The target is an ASCH domain-containing protein from Enterobacterales.

Target sequence: MDSEIALFWLKIVQQHPELEGRIYHAEHFGTPGDLAQQLSELIVSGEKYATCGALDEYWHEGMTIPTAGYLTIVLDGHEKPVAAIETTQISLRRFRDVDAIFAAAEGEGDKSLAYWRQAHQAFFETSQLAIGKTFSEDMWLVCEHFRVLGVAETTTAPI

Starting binder sequence: RDADTENGYPASEVEALRKDPDIREVTLEQMFAEGGFSEAQKQSLRDAFEKSPNFFIFVRPEDAQ

Co-folded model of the target and the binder:
């Protein structure tokens, strides 16, 4: 039962009454565990306000391309809700065409384009192979910007 | 509040891309003309584009002058 997530959403609606009754999705970013934890912390801190995925992986998984207004409850590395976000902008561009501004918005590492390219090429090499494809710098990315609607109260809770 | 994003970073990214002489903003049909999309894939993108007014497509043409 995901009552913890539903309770968190109720708190978000208290701060954003216009969201009452809206559909949301609970997800983690990255792979389960340490990466999901790290990315969730970047979202909570405000350092990360963009993300991307491969267009052909969306299609392979039967997933709908996201649109502005899409609501996400961000889960940390322990599947606990830590933030609510709203997608605000979508851009399509090839991997080779990601610029330094978008890379910095993803918030990873030193926030440089060079770091972004290294990390995402490594990530997509694995994910592309899983769908029977090979990484290409010409592959299309679905690039998303988002805003934070709220964060969980700081967890002074023990580990 | 989105004041900083509307007056700041995400908006300035789109403006920066539009000013880059090596980058071209294109329509879905221009993207499709490059090939490699099934009709189902094209329709998926058309549906997403209709749902989101803040949806952009940027390319760097191989033979950009």
């Amino acid at each position: 039962m995901d009552s913890e997530i539903a309770l968190f959403w109720l708190k978000i609606v208290q701060q954003h009454p216009e969201l009452e009754g809206r559909i949301y999705h609970a997800e983690h970013f990255g792979t389960p565990g340490d990466l999901a934890q790290q990315l969730s912390e970047l979202i909570v801190s405000g350092e990360k306000y963009a993300t991307c995925g491969a267009l052909d992986e969306y299609w392979h998984e039967g997933m709908t391309i996201p649109t502005a207004g899409y609501l996400t409850i961000v889960l940390d590395g322990h599947e606990k809700p830590v933030a609510a976000i709203e997608t605000t902008q979508i851009s399509l561009r090839r991997f080779r065409d990601v610029d330094a501004i978008f890379a910095a918005a993803e918030g990873e590492g030193d926030k440089s384009l060079a770091y972004w390219r290294q990390a995402h090429q490594a990530f997509f090499e694995t994910s592309q192979l899983a769908i029977g494809k090979t990484f290409s710098e010409d592959m299309w990315l679905v690039c998303e910007h988002f805003r934070v609607l709220g964060v969980a109260e700081t967890t002074t809770a023990p580990i | 509040r989105d004041a900083d994003t509307e007056n700041g970073y995400p908006a300035s990214e789109v403006e920066a891309l539009r000013k880059d002489p090596d980058i071209r903003e294109v329509t879905l049909e221009q993207m499709f003309a490059e090939g490699g999309f099934s009709e189902a894939q094209k329709q998926s993108l058309r549906d997403a584009f209709e749902k989101s007014p803040n949806f952009f497509i940027f390319v760097r043409p191989e033979d950009a002058q």

All structures and effects described here are computed predictions, not measurements.

The first candidate carries K51Y/N54H/F56L. In the starting binder, K51 grazes target T67, N54 hydrogen-bonds to the backbone of target T88, and both N54 and F56 rest against target Q89. With these replacements, predicted binding weakens, and the starting design remains the parent sequence. Backbone pairing with the target strand survives, but H54 loses the T88 bond and L56 no longer reaches Q89. Either loss could contribute.

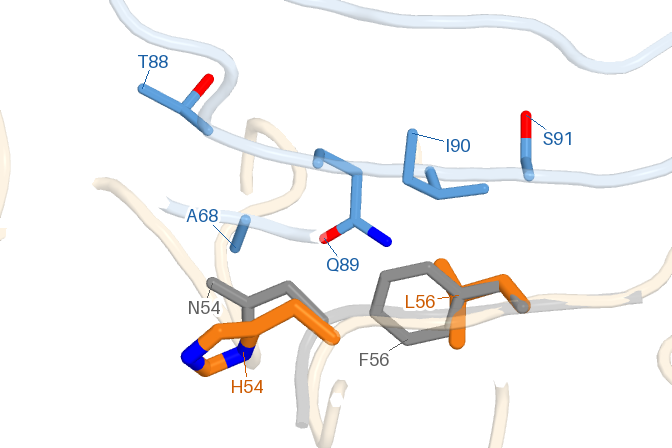
N54H/F56L beside target T88, Q89 and I90, with old side chains gray, new ones orange and target residues blue. The close-ups each come from a single predicted structure, whose polar contacts are dashed; some don't hold up in repeat predictions, and the text doesn't count them.

L17F/Q41M/R60K changes a leucine lying against target D99, a glutamine against target W59 and an arginine salt-bridged to target D97. The predicted effect is neutral, and the parent sequence stays. F17 spreads onto target R93 and I101, M41 still meets W59, and K60 touches D97 without a salt bridge. Added packing may offset weaker charge pairing.

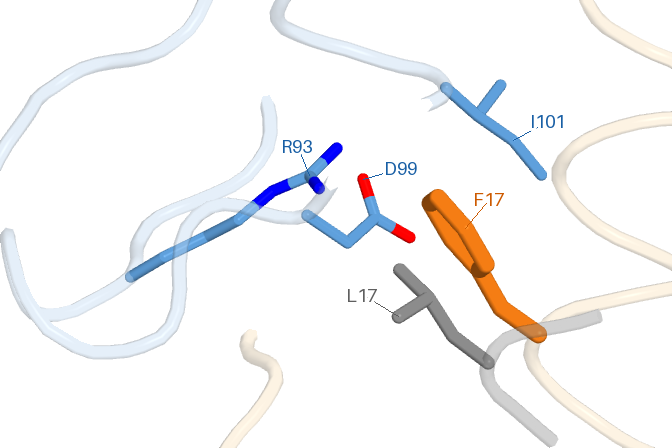
L17F with target R93, D99 and I101.

In Y9L/M31D/L45A, the original Y9 only brushes target I101, whereas M31 contacts target L92 and W140, and L45 contacts target L55 and W59. The prediction is that binding falls sharply. The binder cannot be placed reliably, so its new contacts are unknown. Putting a charge against a hydrophobic patch while shortening a leucine that covers it is a plausible cause.

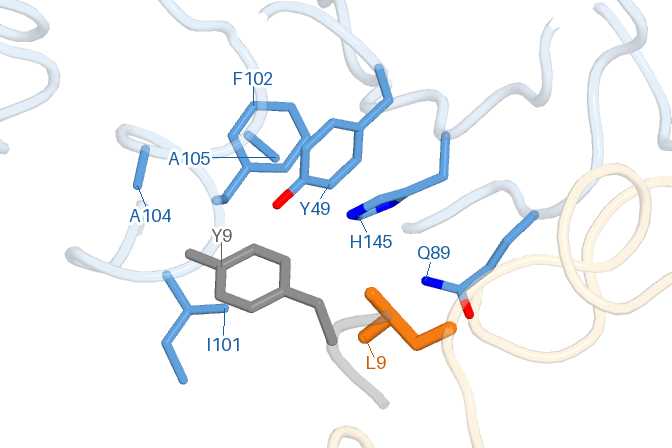
Y9L, overlaid on the parent sequence's pose, near target I101, F102 and H145.

Q41E/F56R alters the binder side chains that meet target W59 and Q89, respectively. With this pair, modelled binding weakens greatly. E41 stays on W59, but R56 leaves Q89, and binder N54 loses its backbone bond to target I90. The salt bridge from binder E13 to target R93 also goes. A flexible, charged side chain may support the paired strands less well than a ring.

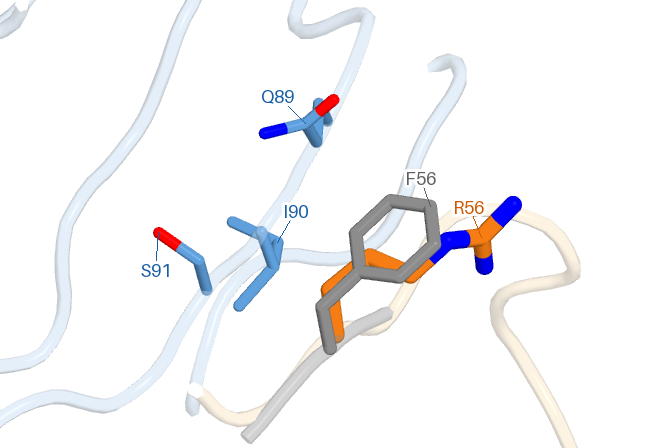
F56R with target Q89, I90 and S91.

F56Y/I57V lies in the binder's strand, where F56 touches target Q89 and I57 touches target L92 and W140. The computed effect is favorable, and this candidate becomes the parent sequence. Both new residues keep those partners, while binder L45 gains target L92 and binder S44 loses its hydrogen bond to target W59. The fit may have shifted subtly, though the contacts do not clearly explain the gain.

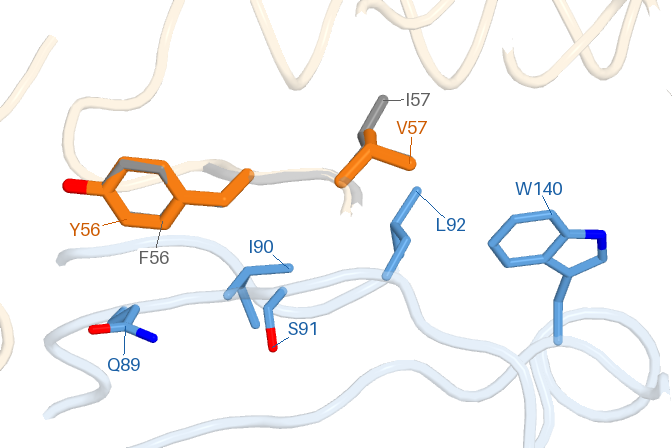
F56Y/I57V with target Q89, S91, L92 and W140.

A11S/V14I/S44Q involves lightly engaged binder positions: loop residue A11 has no steady partner, and the helical V14 and S44 only skim target Q89 and W59. Here the prediction is that binding rises, and all three replacements are carried forward. S11 hydrogen-bonds to Q89 and touches target H145, I14 settles against Q89, and Q44 hydrogen-bonds to W59. A new hydroxyl and longer side chains probably bridge small gaps, although their shares cannot be separated.

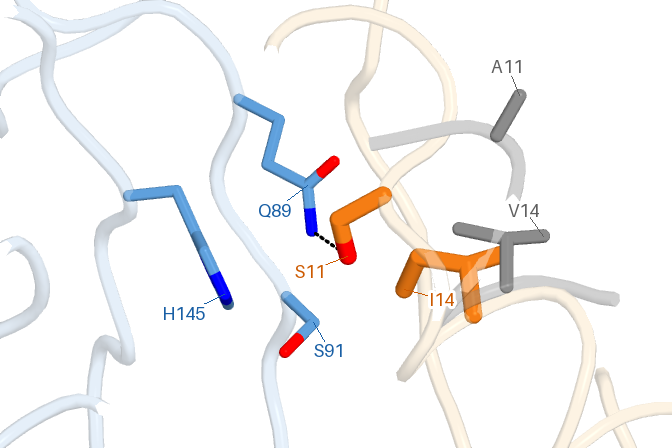
A11S/V14I with target Q89, S91 and H145.

The next candidate is R1I/L45K/P53F. Binder R1 makes no lasting contact, L45 sits among target L55, W59 and L92, and P53 rests on target A68. With these changes, expected binding weakens. I1 remains free and F53 keeps A68, but K45 retains only L55, and binder F37 and Q44 lose their contacts with W59. The likeliest cost is a charged lysine in a hydrophobic cluster.

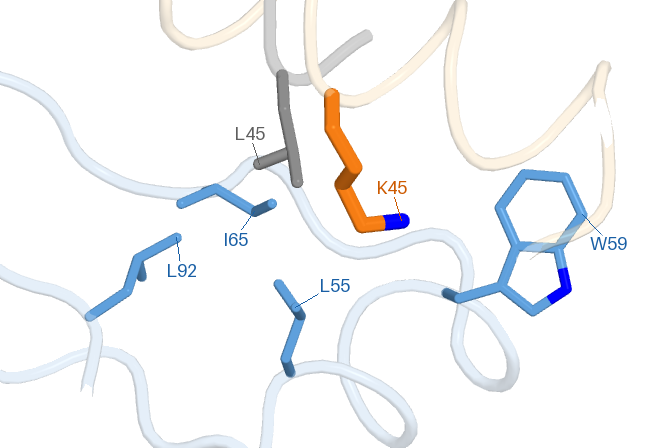
L45K with target L55, W59, I65 and L92.

A16E/S52N/Y56M replaces an alanine at the edge of target I101, a serine hydrogen-bonded to target T67 and a tyrosine lying across target Q89 and S91. The predicted effect is strongly unfavorable. E16 gains contact with I101, but N52 lacks the hydrogen bond, M56 misses S91, and binder S11 loses its bonds to Q89. Removing the ring and the serine hydroxyl may loosen this stretch of the interface.

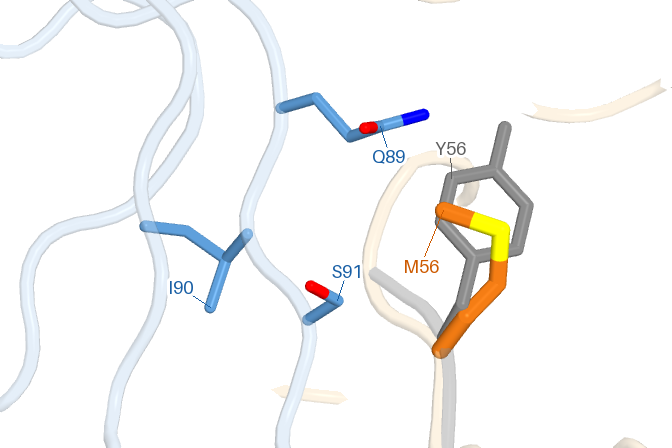
Y56M with target Q89, I90 and S91.

R1V/L17K/F37V affects the binder's free first residue, the leucine against target D99 and a loop phenylalanine spanning target W59 and W140. The forecast is that binding goes down. K17 forms a salt bridge with D99 but also approaches the positive target R93, which loses its bridge to binder E13. V37 reaches only W59. Both charge repulsion and reduced aromatic packing could be responsible.

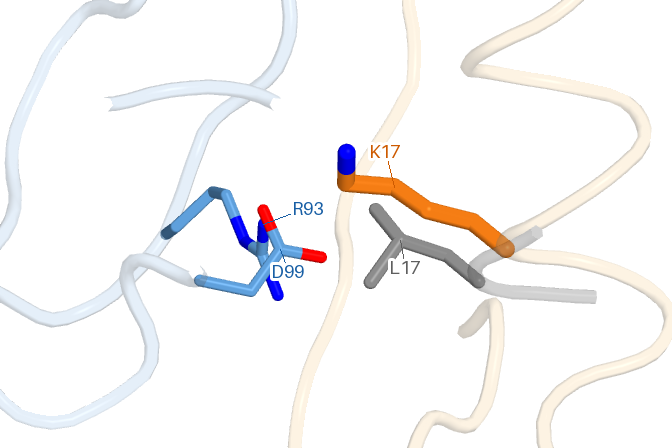
L17K with target R93 and D99.

E34Q stands alone, replacing a glutamate in the binder's second helix that forms a salt bridge with target R94. With E34Q, predicted binding improves, and the replacement joins the parent sequence. Q34 hydrogen-bonds to R94, while binder I23 and V59 gain contacts with target D97 and W140, respectively. An amide generally costs less to remove from water than a carboxylate, which may outweigh the lost salt bridge.

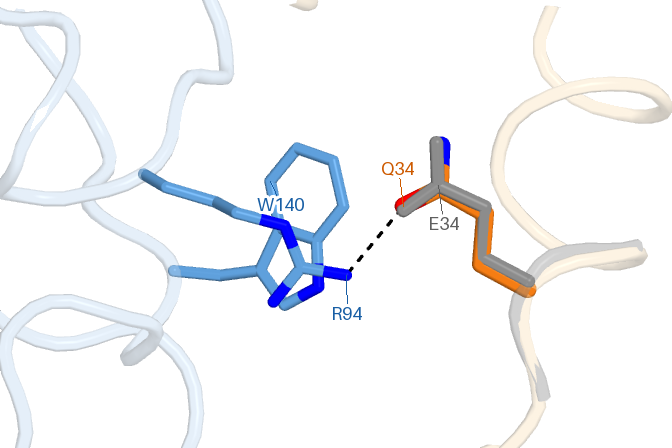
E34Q with target R94 and W140.

E13R/F37Y comes next. Binder E13, in the first helix, pairs with target R93 and lies against target D99, I101, F102 and H145, while F37 touches target W59 and W140. The modelled effect is unfavorable. Y37 keeps W59 and hydrogen-bonds to W140, but R13 retains only I101, and binder S11 loses its bonds to target Q89. Reversing the charge beside R93 is a likely cause, though the tyrosine may contribute.

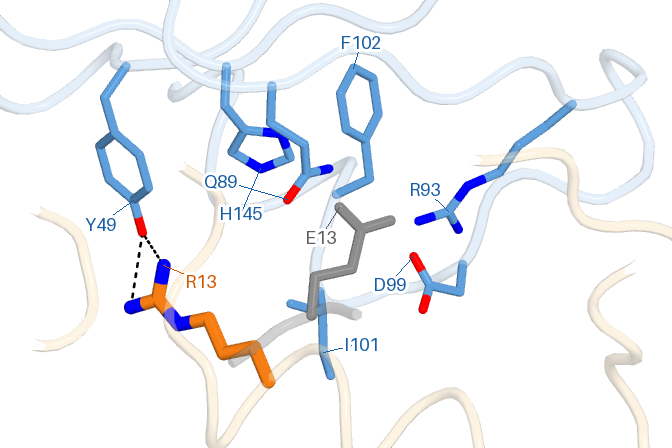
E13R with target R93, D99, I101, F102 and H145.

Q34N shortens the binder amide that hydrogen-bonds to target R94. The prediction is that binding stays flat, so Q34 is retained. N34 scarcely reaches R94, which now forms a salt bridge with binder D63. That bridge may compensate, or neutrality at position 34 may matter more than the hydrogen bond itself.

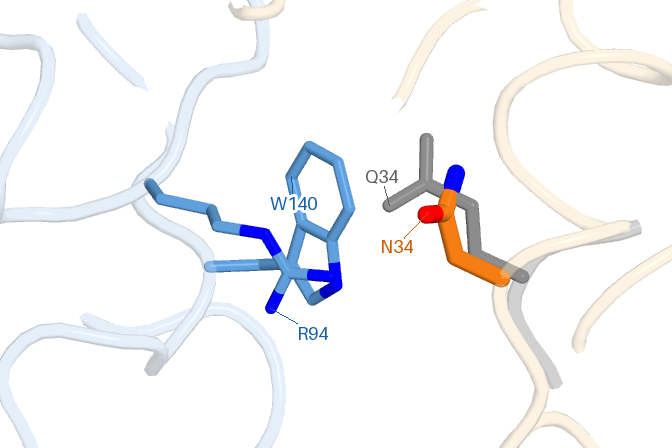
Q34N with target R94 and W140.

E13V changes only the glutamate that pairs with target R93 and rests on the surface around target I101 and F102. With E13V, computed binding weakens. V13 makes just a glancing contact with target H145, and binder S11 and S52 lose their hydrogen bonds to target Q89 and T67. Since arginine also fits poorly, the site appears to favor length combined with negative charge.

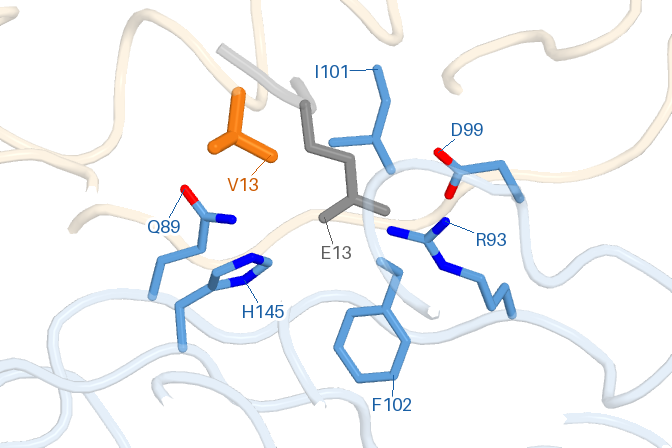
E13V with target R93, I101, F102 and H145.

In P53F/F58L/R60H, the original P53 contacts target A68, F58 covers target S91, and R60 both hydrogen-bonds to the backbone of target R96 and pairs with target D97. The expected effect is highly unfavorable. F53 and H60 hardly engage A68 and D97. L58 keeps its backbone bond to target L92 and adds contact with target R93, which loses its bridge to binder E13. Losing the arginine's reach and charge may compound the disturbance around R93.

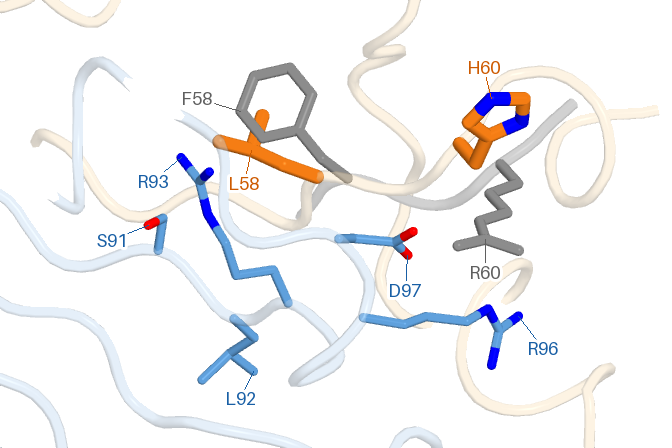
F58L/R60H with target S91, R93, R96 and D97.

Q44L/Y56A replaces the glutamine hydrogen-bonded to target W59 and the tyrosine resting on target S91. The forecast is that binding drops. L44 only brushes W59, and A56 keeps the backbone pairing but loses S91. Binder S11 again loses its bonds to target Q89. Backbone pairing alone seems unable to make up for the missing side-chain contacts.

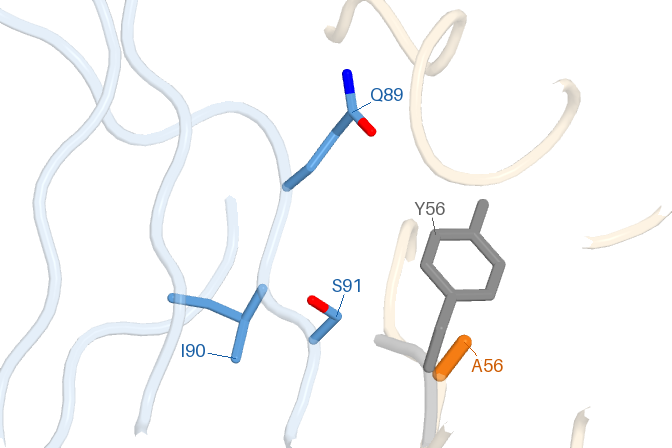
Y56A with target Q89, I90 and S91.

I14V/V57I restores two starting residues, at binder positions that currently touch target Q89 and L92. With both reversions, predicted binding holds steady, and the parent sequence is unchanged. V14 draws back from Q89, while I57 keeps L92. Unless the two effects cancel, this suggests that the earlier gains owed more to the replacements accompanying V14I and I57V.

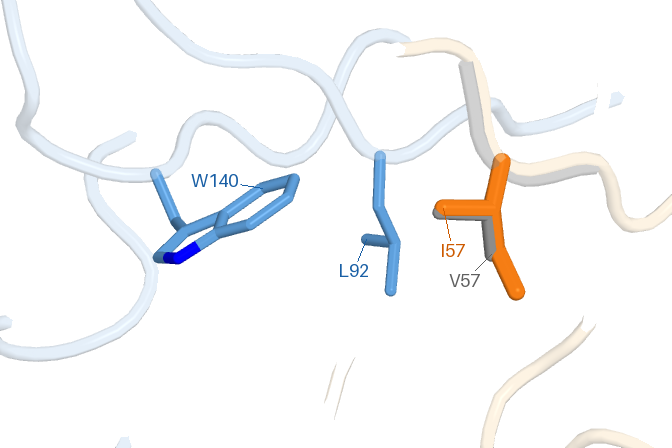
V57I with target L92 and W140.

S11I/F58L removes the hydroxyl of a serine bonded to target Q89 and the ring covering target S91. The computed effect is unfavorable. I11 finds no stable partner, and L58 again touches target R93 as binder E13 loses its salt bridge there. Lost hydrogen bonding and disruption near R93 are both plausible reasons.

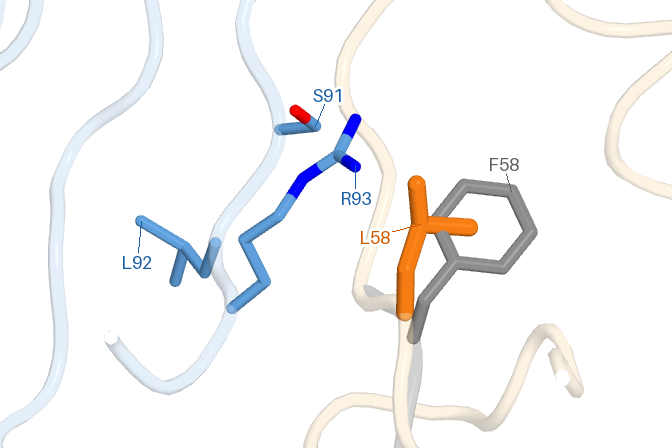
F58L with target S91, L92 and R93.

Y9E/I23M changes binder loop residues that contact target T88 and D97, respectively. The prediction is that binding stays level, and neither replacement is kept. E9 leaves T88 and just grazes target Q89, while M23 stays on D97. These positions may be tolerant, or new packing by binder F49 on target I65, T67 and I90 may balance the losses.

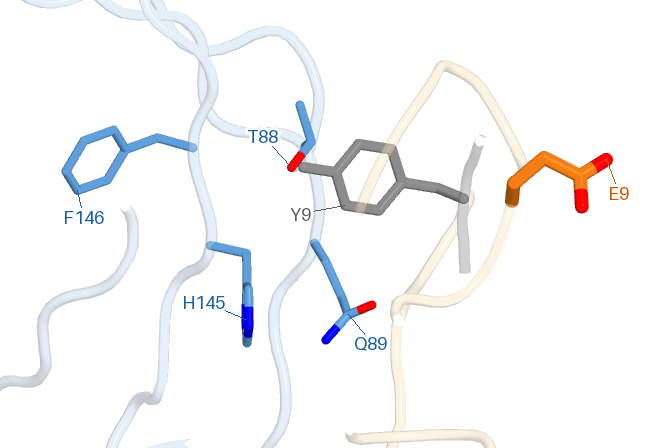
Y9E with target T88, Q89, H145 and F146.

The best design overall is the parent sequence established by E34Q. It carries A11S/V14I/E34Q/S44Q/F56Y/I57V, has a confidently modelled interface, and is predicted to bind far better than the starting design.

Final binder sequence: RDADTENGYPSSEIEALRKDPDIREVTLEQMFAQGGFSEAQKQQLRDAFEKSPNFYVFVRPEDAQ

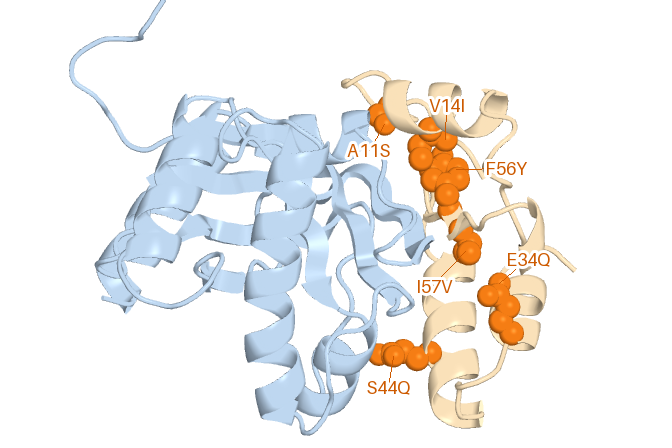
The final complex, with the target pale blue, the binder pale orange and side chains that differ from the start as orange spheres.

The predictions favor a binder whose residues 54 to 58 pair backbone to backbone with target I90 and L92, with aromatic side chains at 56 and 58. Every candidate lacking either ring fares worse, although each also carries other replacements. Beside the strand, they favor hydrophobic binder residues M31, F37 and L45 over the patch formed by target L55, W59, L92 and W140, with either valine or isoleucine at binder position 57.

Among the binder's polar positions, single replacements give the clearest support to glutamate at 13, facing target R93, and a neutral amide at 34, near target R94. Combined replacements suggest serine at 11 for target Q89, glutamine at 44 for target W59, and a long, positive side chain at 60 for target D97. The predictions argue against charges at 31 or 45, arginine or valine at 13, an acid at 34 and, less certainly, a positive charge at 17 beside target R93.